Scientist: The target is the bacterial UPF0102 protein U27_02786, and the binder is a nanobody, numbered sequentially along its chain.

Target: MTQRRIDIGKQGEGLAQEYLRQHDYMIIQKNFRCKAGEIDIIAKDRNVVVFIEVRTQTSNLYGPAYNTVTPSKQKQVKRVALYYISQHNLVNTQFRFDVIGITLNPDTGEHHLDHIQNAF

Starting nanobody: QWQLVESGGGLVQAGGSLRLSCTASGFPFDIPLTGWYRQTAGNEREWVASILGAGTTNYADSVKGRFTISRDNAKNTVYLQMNSLKPEDTAVYYCATYALAGHRVEQYWGQGTPVTVSS

Structure prediction before any mutation:
Amino acid sequence: MTQRRIDIGKQGEGLAQEYLRQHDYMIIQKNFRCKAGEIDIIAKDRNVVVFIEVRTQTSNLYGPAYNTVTPSKQKQVKRVALYYISQHNLVNTQFRFDVIGITLNPDTGEHHLDHIQNAF
Amino acid sequence: QWQLVESGGGLVQAGGSLRLSCTASGFPFDIPLTGWYRQTAGNEREWVASILGAGTTNYADSVKGRFTISRDNAKNTVYLQMNSLKPEDTAVYYCATYALAGHRVEQYWGQGTPVTVSS
């Protein structure tokens, strides 16, 4: 991954976190990692624990950013979520998997954000 | 109809070893994640180790290097090999399975197997 792509991804994650705070989500953890992979954001929407994949792009040539979450990535996120649930002994809790897609114009700093609840 | 049964607990001296077993019956053969937990009186259950159905493992820092989780799919059994046991490992040990079903986690616990480590 080039340095520019790393910076764009970090900017996208920051935008997603700000959006979530503005919409009354409580961010529990960022960049949760285990041997099975990583989850970008874990947040709480009222009583629902939300596992969030953030996808950032600088062009709409390939469709909306949220369409870039492959079935393989979905399986990975679900595996990592199971580790998180196990480690924290989360019982009697509803879960969902969301995608936040961000299209960022790096020249102007403008962005568009789509939040897809129950994306997978 | 579904059951998880722990076994292998008992009394052991510090520095000793025990192997715990967690056997599933009535479950589908594809259990996606099994974990081991322990609990002392008056405390919350503490996560110890987990194994995915594909074999990937993860451990609490307090047991890394001493405990090993493994599985035998033919026997529907997950093991916790506990070596170099310390008195602070004394607890009731539980296994649990976790599966995602739509918007919910399904969680199933065994009844526990006590482990006592004497000094």
């Amino acid at each position: 991954m080039t340095q520019r792509r790393i910076d764009i991804g970090k900017q996208g994650e920051g935008l997603a976190q700000e959006y979530l705070r503005q919409h009354d989500y409580m961010i529990i953890q960022k960049n949760f990692r285990c041997k099975a992979g990583e989850i970008d954001i874990i947040a709480k929407d009222r009583n629902v624990v939300v596992f969030i994949e953030v996808r950032t792009q600088t062009s709409n040539l390939y469709g909306p950013a949220y369409n870039t979450v492959t079935p393989s990535k979905q399986k990975q996120v679900k595996r990592v979520a199971l580790y998180y649930i196990s480690q924290h002994n989360l019982v009697n809790t509803q879960f969902r998997f969301d995608v936040i897609g961000i299209t960022l114009n790096p020249d102007t700093g403008e962005h568009h954000l789509d939040h897809i609840q129950n994306a997978f | 109809q579904w059951q998880l049964v722990e076994s292998g607990g008992g009394l052991v001296q510090a520095g000793g070893s025990l192997r715990l077993s967690c056997t599933a019956s009535g479950f589908p053969f594809d259990i996606p994640l099994t974990g081991w937990y322990r609990q002392t009186a008056g405390n919350e259950r503490e996560w110890v180790a987990s194994i995915l159905g594909a074999g990937t493992t993860n451990y609490a820092d307090s047991v890394k290097g001493r405990f090993t989780i493994s599985r035998d799919n033919a026997k529907n059994t997950v093991y916790l090999q506990m070596n170099s046991l310390k008195p602070e490992d004394t607890a009731v040990y539980y296994c649990a399975t976790y599966a995602l079903a739509g918007h919910r986690v399904e969680q199933y616990w065994g009844q526990g197997t006590p482990v006592t480590v004497s000094s």

What does the site look like?

Colleague: It spans a target helix bearing K78, R79, L82, Y83, I85, S86 and Q87, a loop from N89 to Q94, and a strand from F95 to F97. Target loop residues K35, A36 and N118 complete it. All structures and binding changes here are computed from modelled interfaces, not measured. Each trial edits the template, meaning the best design so far.

Scientist: In CDR3, the binder's L100 rests against target K78, L82 and F97. What does L to V at position 100 do?

Colleague: Predicted affinity decreases, and the starting design stays as the template. The variant has no reliable pose, but valine is a carbon shorter and may not reach far enough between the helix and the strand.

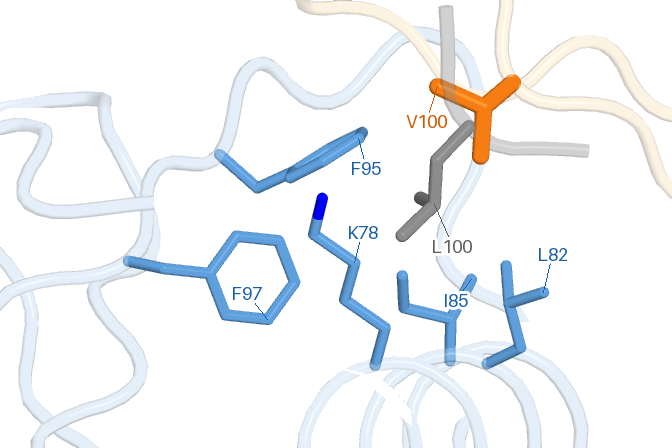
L to V at position 100, with the old side chain gray, the new one orange, and target residues including K78, L82 and F97 blue. In every panel, a dashed line is a polar contact in that particular model; the text follows the consensus of the predictions, so the two can differ.

Scientist: The binder's L52, in CDR2, lies against target R79 and Y83. How about L to F at position 52?

Colleague: Predicted binding is about the same, so leucine stays. Phenylalanine keeps both contacts and adds target A36. Elsewhere, CDR3 packing shifts, and binder S50 and T56 lose hydrogen bonds to the helix, so gains and losses may cancel.

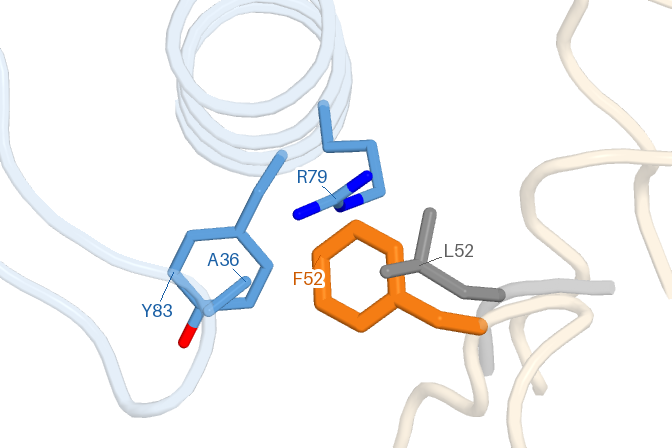
L to F at position 52, beside target A36, R79 and Y83.

Scientist: In CDR3, the binder's Q107 hydrogen-bonds to target N89 and touches V91. What happens with Q to L at position 107?

Colleague: That edit is predicted to weaken binding and is dropped. Its contacts are uncertain, but a leucine side chain cannot form hydrogen bonds, which probably matters beside this partly polar loop.

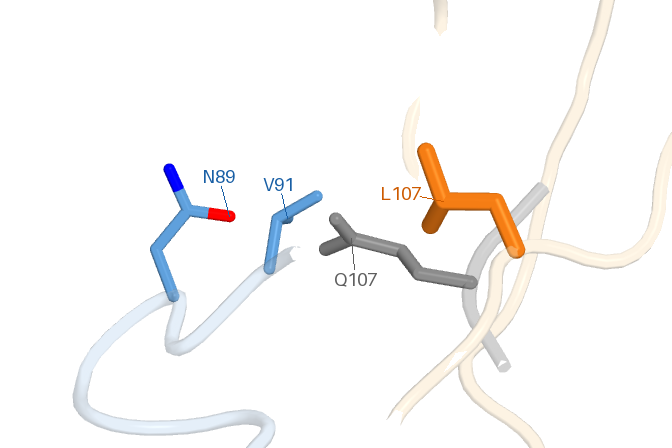
Q to L at position 107, near target N89 and V91.

Scientist: What about S to F at position 50, in CDR2? The serine sits against target Y83 and hydrogen-bonds to S86.

Colleague: The variant is less likely to bind, by the model, and serine is retained. No dependable structure emerges. Phenylalanine removes the hydroxyl, and its ring plausibly crowds a spot close to the helix.

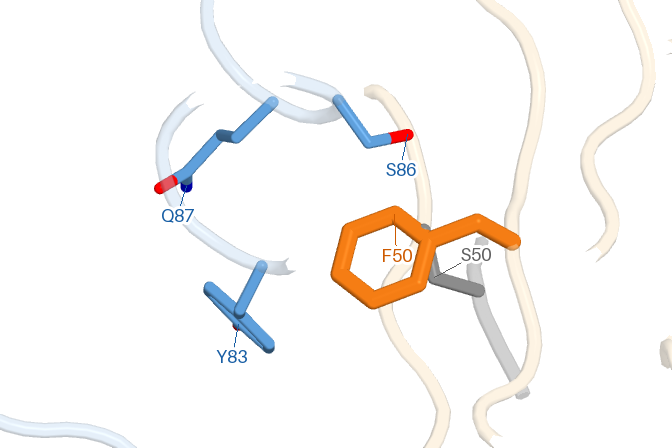
S to F at position 50, with target Y83, S86 and Q87.

Scientist: The binder's T56, also in CDR2, touches target K35 and makes a backbone hydrogen bond to Y83. How does T to V at position 56 fare?

Colleague: Predicted affinity holds roughly level, and the template is unchanged. Valine preserves both interactions and also packs against target Y83, while binder L33 picks up target S86. Valine and threonine have similar shapes, which suggests the hydroxyl is dispensable here.

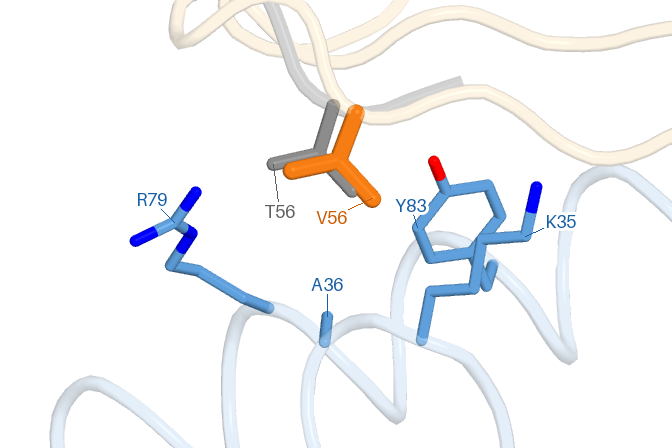
T to V at position 56, among target K35, A36, R79 and Y83.

Scientist: Back at the glutamine that meets target N89 and V91, what comes of Q to F at position 107?

Colleague: It is predicted to bind worse and is set aside. The pose is unresolved, but like leucine, the ring has no hydrogen-bonding group to replace the amide, and extra nonpolar surface apparently does not compensate.

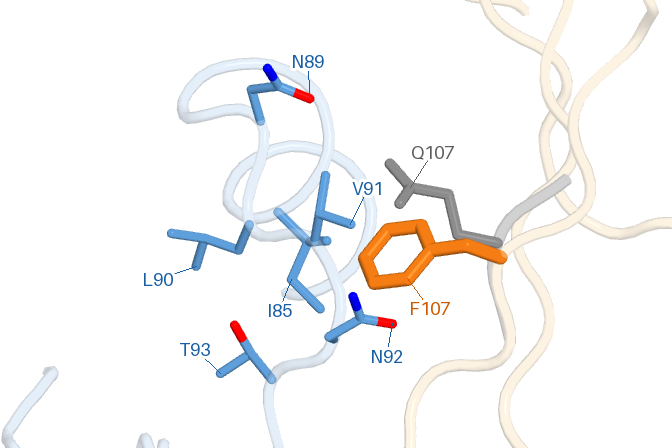
Q to F at position 107, beside target I85 and the loop from N89 to T93.

Scientist: And L to F at position 100, where leucine contacts target K78, L82 and F97?

Colleague: There is little change in predicted binding, so the template keeps leucine. Phenylalanine holds those contacts and reaches target F95 too. Taken with valine, this suggests the position needs a sufficiently long hydrophobic side chain, with no clear reward for more bulk.

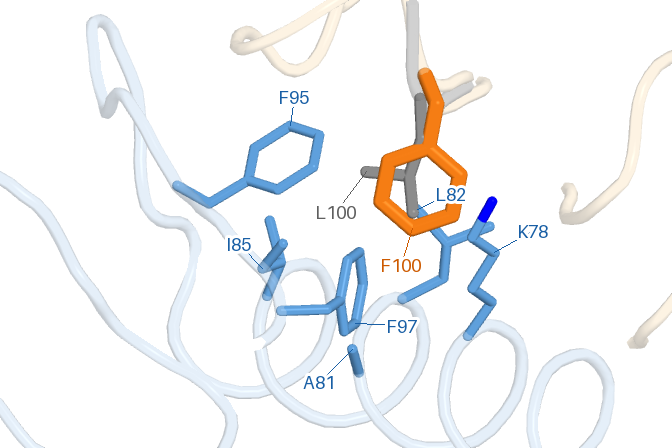
L to F at position 100, with target residues including K78, L82, F95 and F97.

Scientist: What does L to E at position 52 give? That leucine leans on target R79 and Y83.

Colleague: Predicted affinity decreases, and the edit is left behind. Glutamate could in principle pair with the arginine, but there is no trustworthy pose to show it. Since leucine and phenylalanine fare alike, this spot seems to favor nonpolar packing.

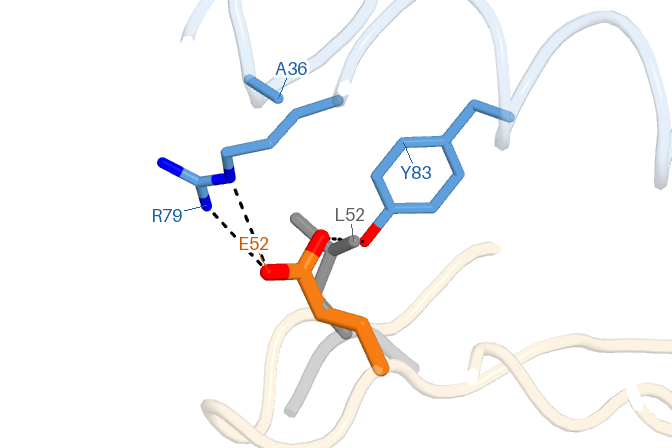
L to E at position 52, near target A36, R79 and Y83.

Scientist: Consider T to Y at position 56, replacing the threonine next to target K35 and Y83.

Colleague: By the model, this variant is less likely to bind, so threonine remains. Its placement is unclear. With valine tolerated, the likeliest explanation is that tyrosine is too large for a space suited to small, branched side chains.

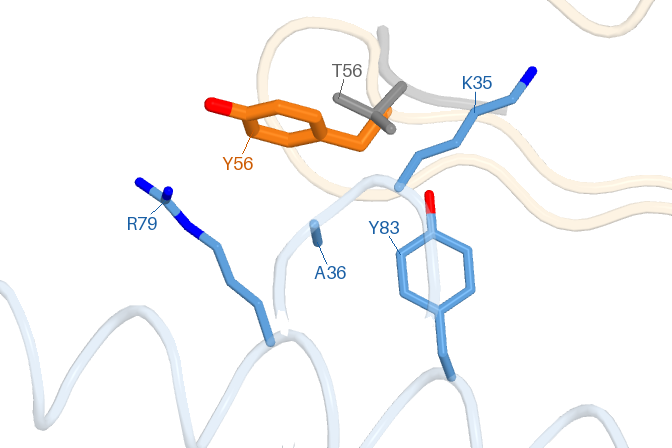
T to Y at position 56, alongside target K35, A36, R79 and Y83.

Scientist: How about Q to E at position 107, again the glutamine bonded to target N89 and touching V91?

Colleague: Binding is predicted to weaken, and glutamine stays. The new contacts cannot be assigned. Glutamate has nearly the same shape, but it is charged and cannot donate a side-chain hydrogen bond. Together with leucine and phenylalanine, it points to a preference for the neutral amide.

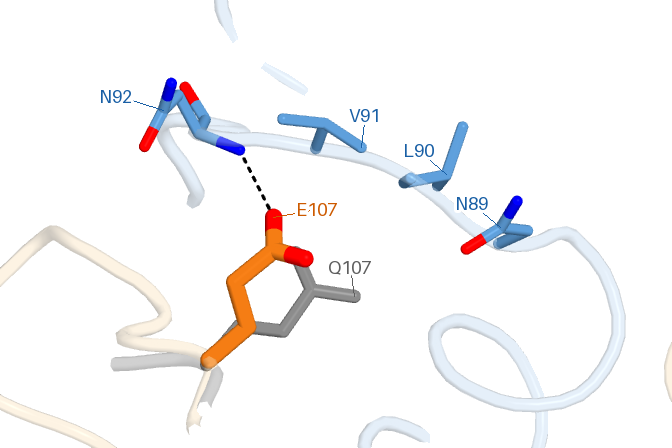
Q to E at position 107, with target N89, L90, V91 and N92.

Scientist: The binder's V105, in CDR3, nestles against target I85 and F95. What follows from V to M at position 105?

Colleague: The design is predicted to bind worse, leaving the template as it is. No firm pose is available. Methionine is also hydrophobic, so the trouble may be fitting a longer, more flexible chain where compact valine sits.

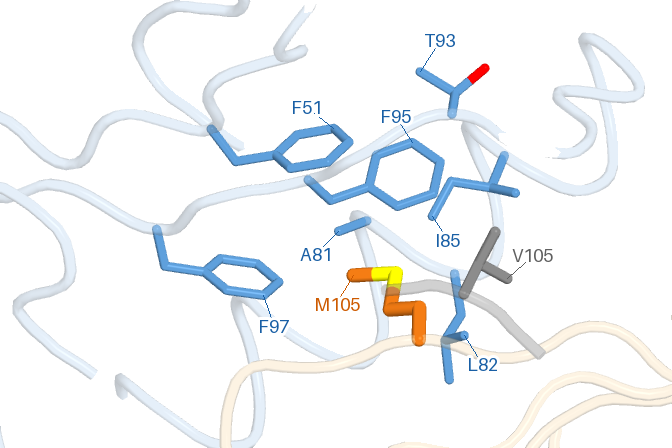
V to M at position 105, among target residues including L82, I85, F95 and F97.

Scientist: And V to E at position 105, against the same target I85 and F95?

Colleague: Predicted affinity decreases sharply, so valine is kept. The pose is again uncertain, but glutamate probably adds the cost of burying a charge against nonpolar side chains to the problem of length.

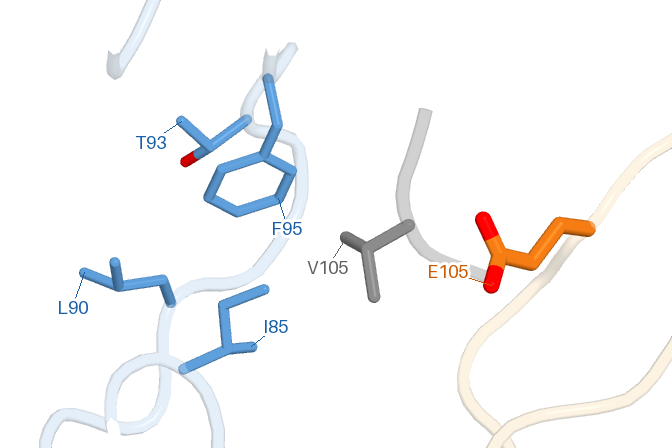
V to E at position 105, overlaid on the template's pose, with target I85, L90, T93 and F95.

Scientist: In CDR1, the binder's P32 only grazes target L82. What does P to L at position 32 do?

Colleague: It is predicted to weaken binding and is not carried forward. The contacts do not explain this, and the variant cannot be placed reliably. Proline restricts the backbone, so it may help hold CDR1 in shape.

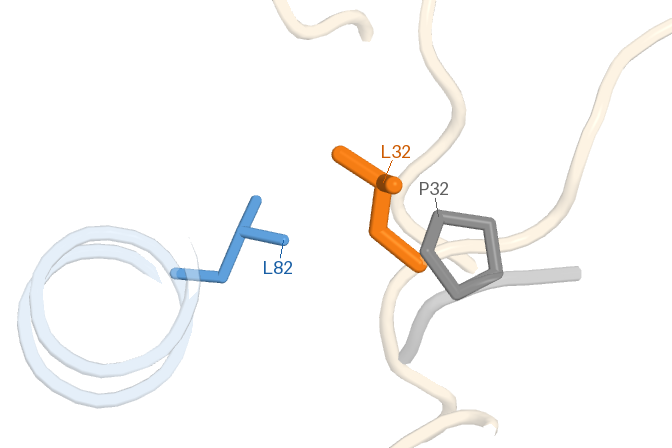
P to L at position 32, overlaid on the template's pose, beside target L82.

Scientist: The binder's N58, in CDR2, rests on target Y83. How does N to G at position 58 turn out?

Colleague: Predicted affinity increases greatly, and this variant becomes the template. Glycine hardly contacts target Y83, but the binder's framework W47 now packs against that ring, and binder L33 gains target S86. Target Y83 also loses its contact with binder L52 and its hydrogen bond to binder T56. Removing the side chain probably makes room for the tyrosine to settle against the tryptophan.

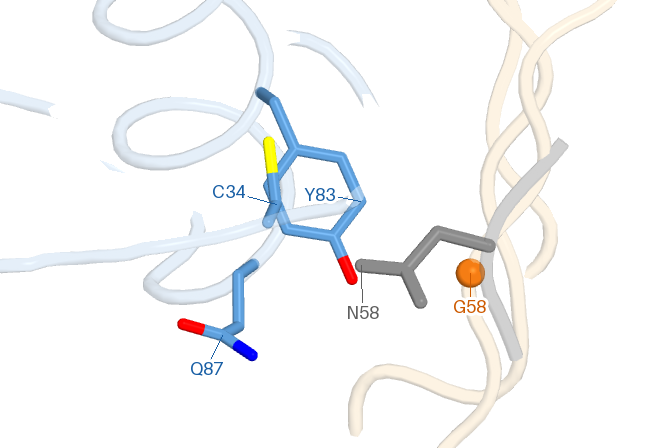
N to G at position 58, with target C34, Y83 and Q87.

Scientist: On that template, the binder's G53 in CDR2 has no consistent contact with the target. What about G to D at position 53?

Colleague: The edit is predicted to strengthen binding, and it joins G58 in the template. Aspartate forms a salt bridge with target R79, the likely source of the gain. Unlike glutamate at binder position 52, it supplies a negative charge without giving up a hydrophobic contact.

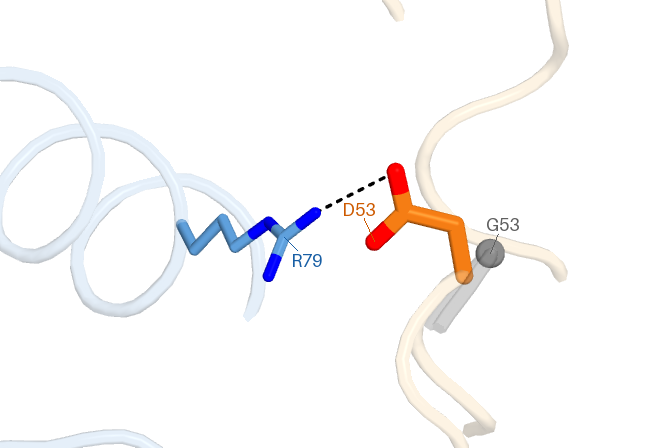
G to D at position 53, next to target R79.

Scientist: In CDR3, the binder's Y98 lies against target I85 and S86 and hydrogen-bonds to N89. What is the result of Y to L at position 98?

Colleague: This design is predicted to bind better and becomes the template. Leucine gives up target I85 and N89, keeps S86, and adds L82 and V91. Binder Y37 gains a hydrogen bond to target S86, while binder R104 and V105 reach target Q94 and V91, respectively. The smaller side chain may let the surfaces fit more closely, outweighing the lost hydrogen bond.

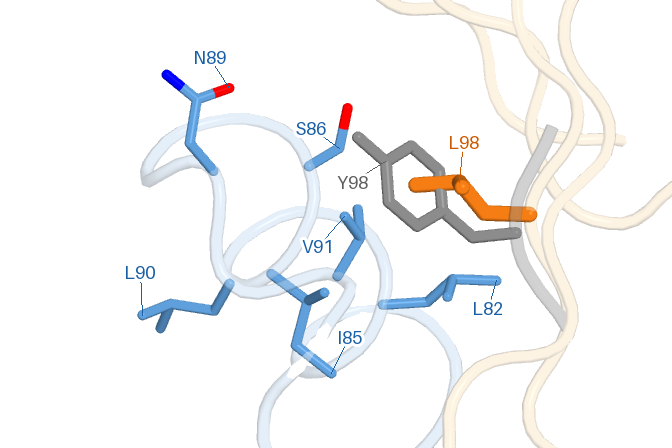
Y to L at position 98, with target residues including L82, I85, S86, N89 and V91.

Scientist: Which design ranks highest overall?

Colleague: The one combining N to G at position 58, G to D at position 53 and Y to L at position 98. It is predicted to bind far better than the start, and its interface is modelled with confidence.

Its sequence is: QWQLVESGGGLVQAGGSLRLSCTASGFPFDIPLTGWYRQTAGNEREWVASILDAGTTGYADSVKGRFTISRDNAKNTVYLQMNSLKPEDTAVYYCATLALAGHRVEQYWGQGTPVTVSS

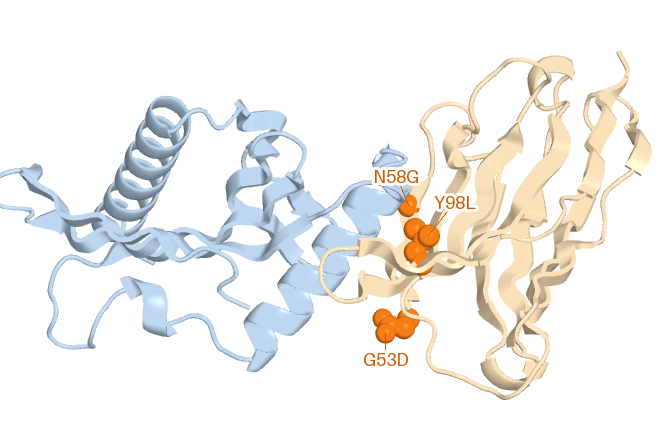
The whole final complex, with the target pale blue, the binder pale orange, and side chains that differ from the start as orange spheres.

Scientist: So what does this target want from a binder?

Colleague: The predictions favor hydrophobic CDR3 side chains of suitable size over target L82, I85, V91, F95 and F97: leucine at binder position 98, leucine or phenylalanine at 100, and compact valine at 105. Beside them, binder H103 pairs backbone to backbone with target F95. Position 107 does best with glutamine, which in the final model hydrogen-bonds to target N92 and the backbone of V91.

Along the helix, binder L33, W47 and S50 cover target Y83 and S86, and binder Y37 and S50 hydrogen-bond to that serine. The model prefers glycine at binder position 58, a nonpolar residue at 52 with aspartate at 53 to engage target R79, a small branched residue at 56, and proline at 32.

It disfavors large rings at binder positions 50 and 56, a shorter chain at 100, a longer one at 105, and loss of the amide at 107. Negative charge is predicted to help where it adds a salt bridge from an unused position, and to hurt where it replaces hydrophobic packing, as at 52 and especially 105.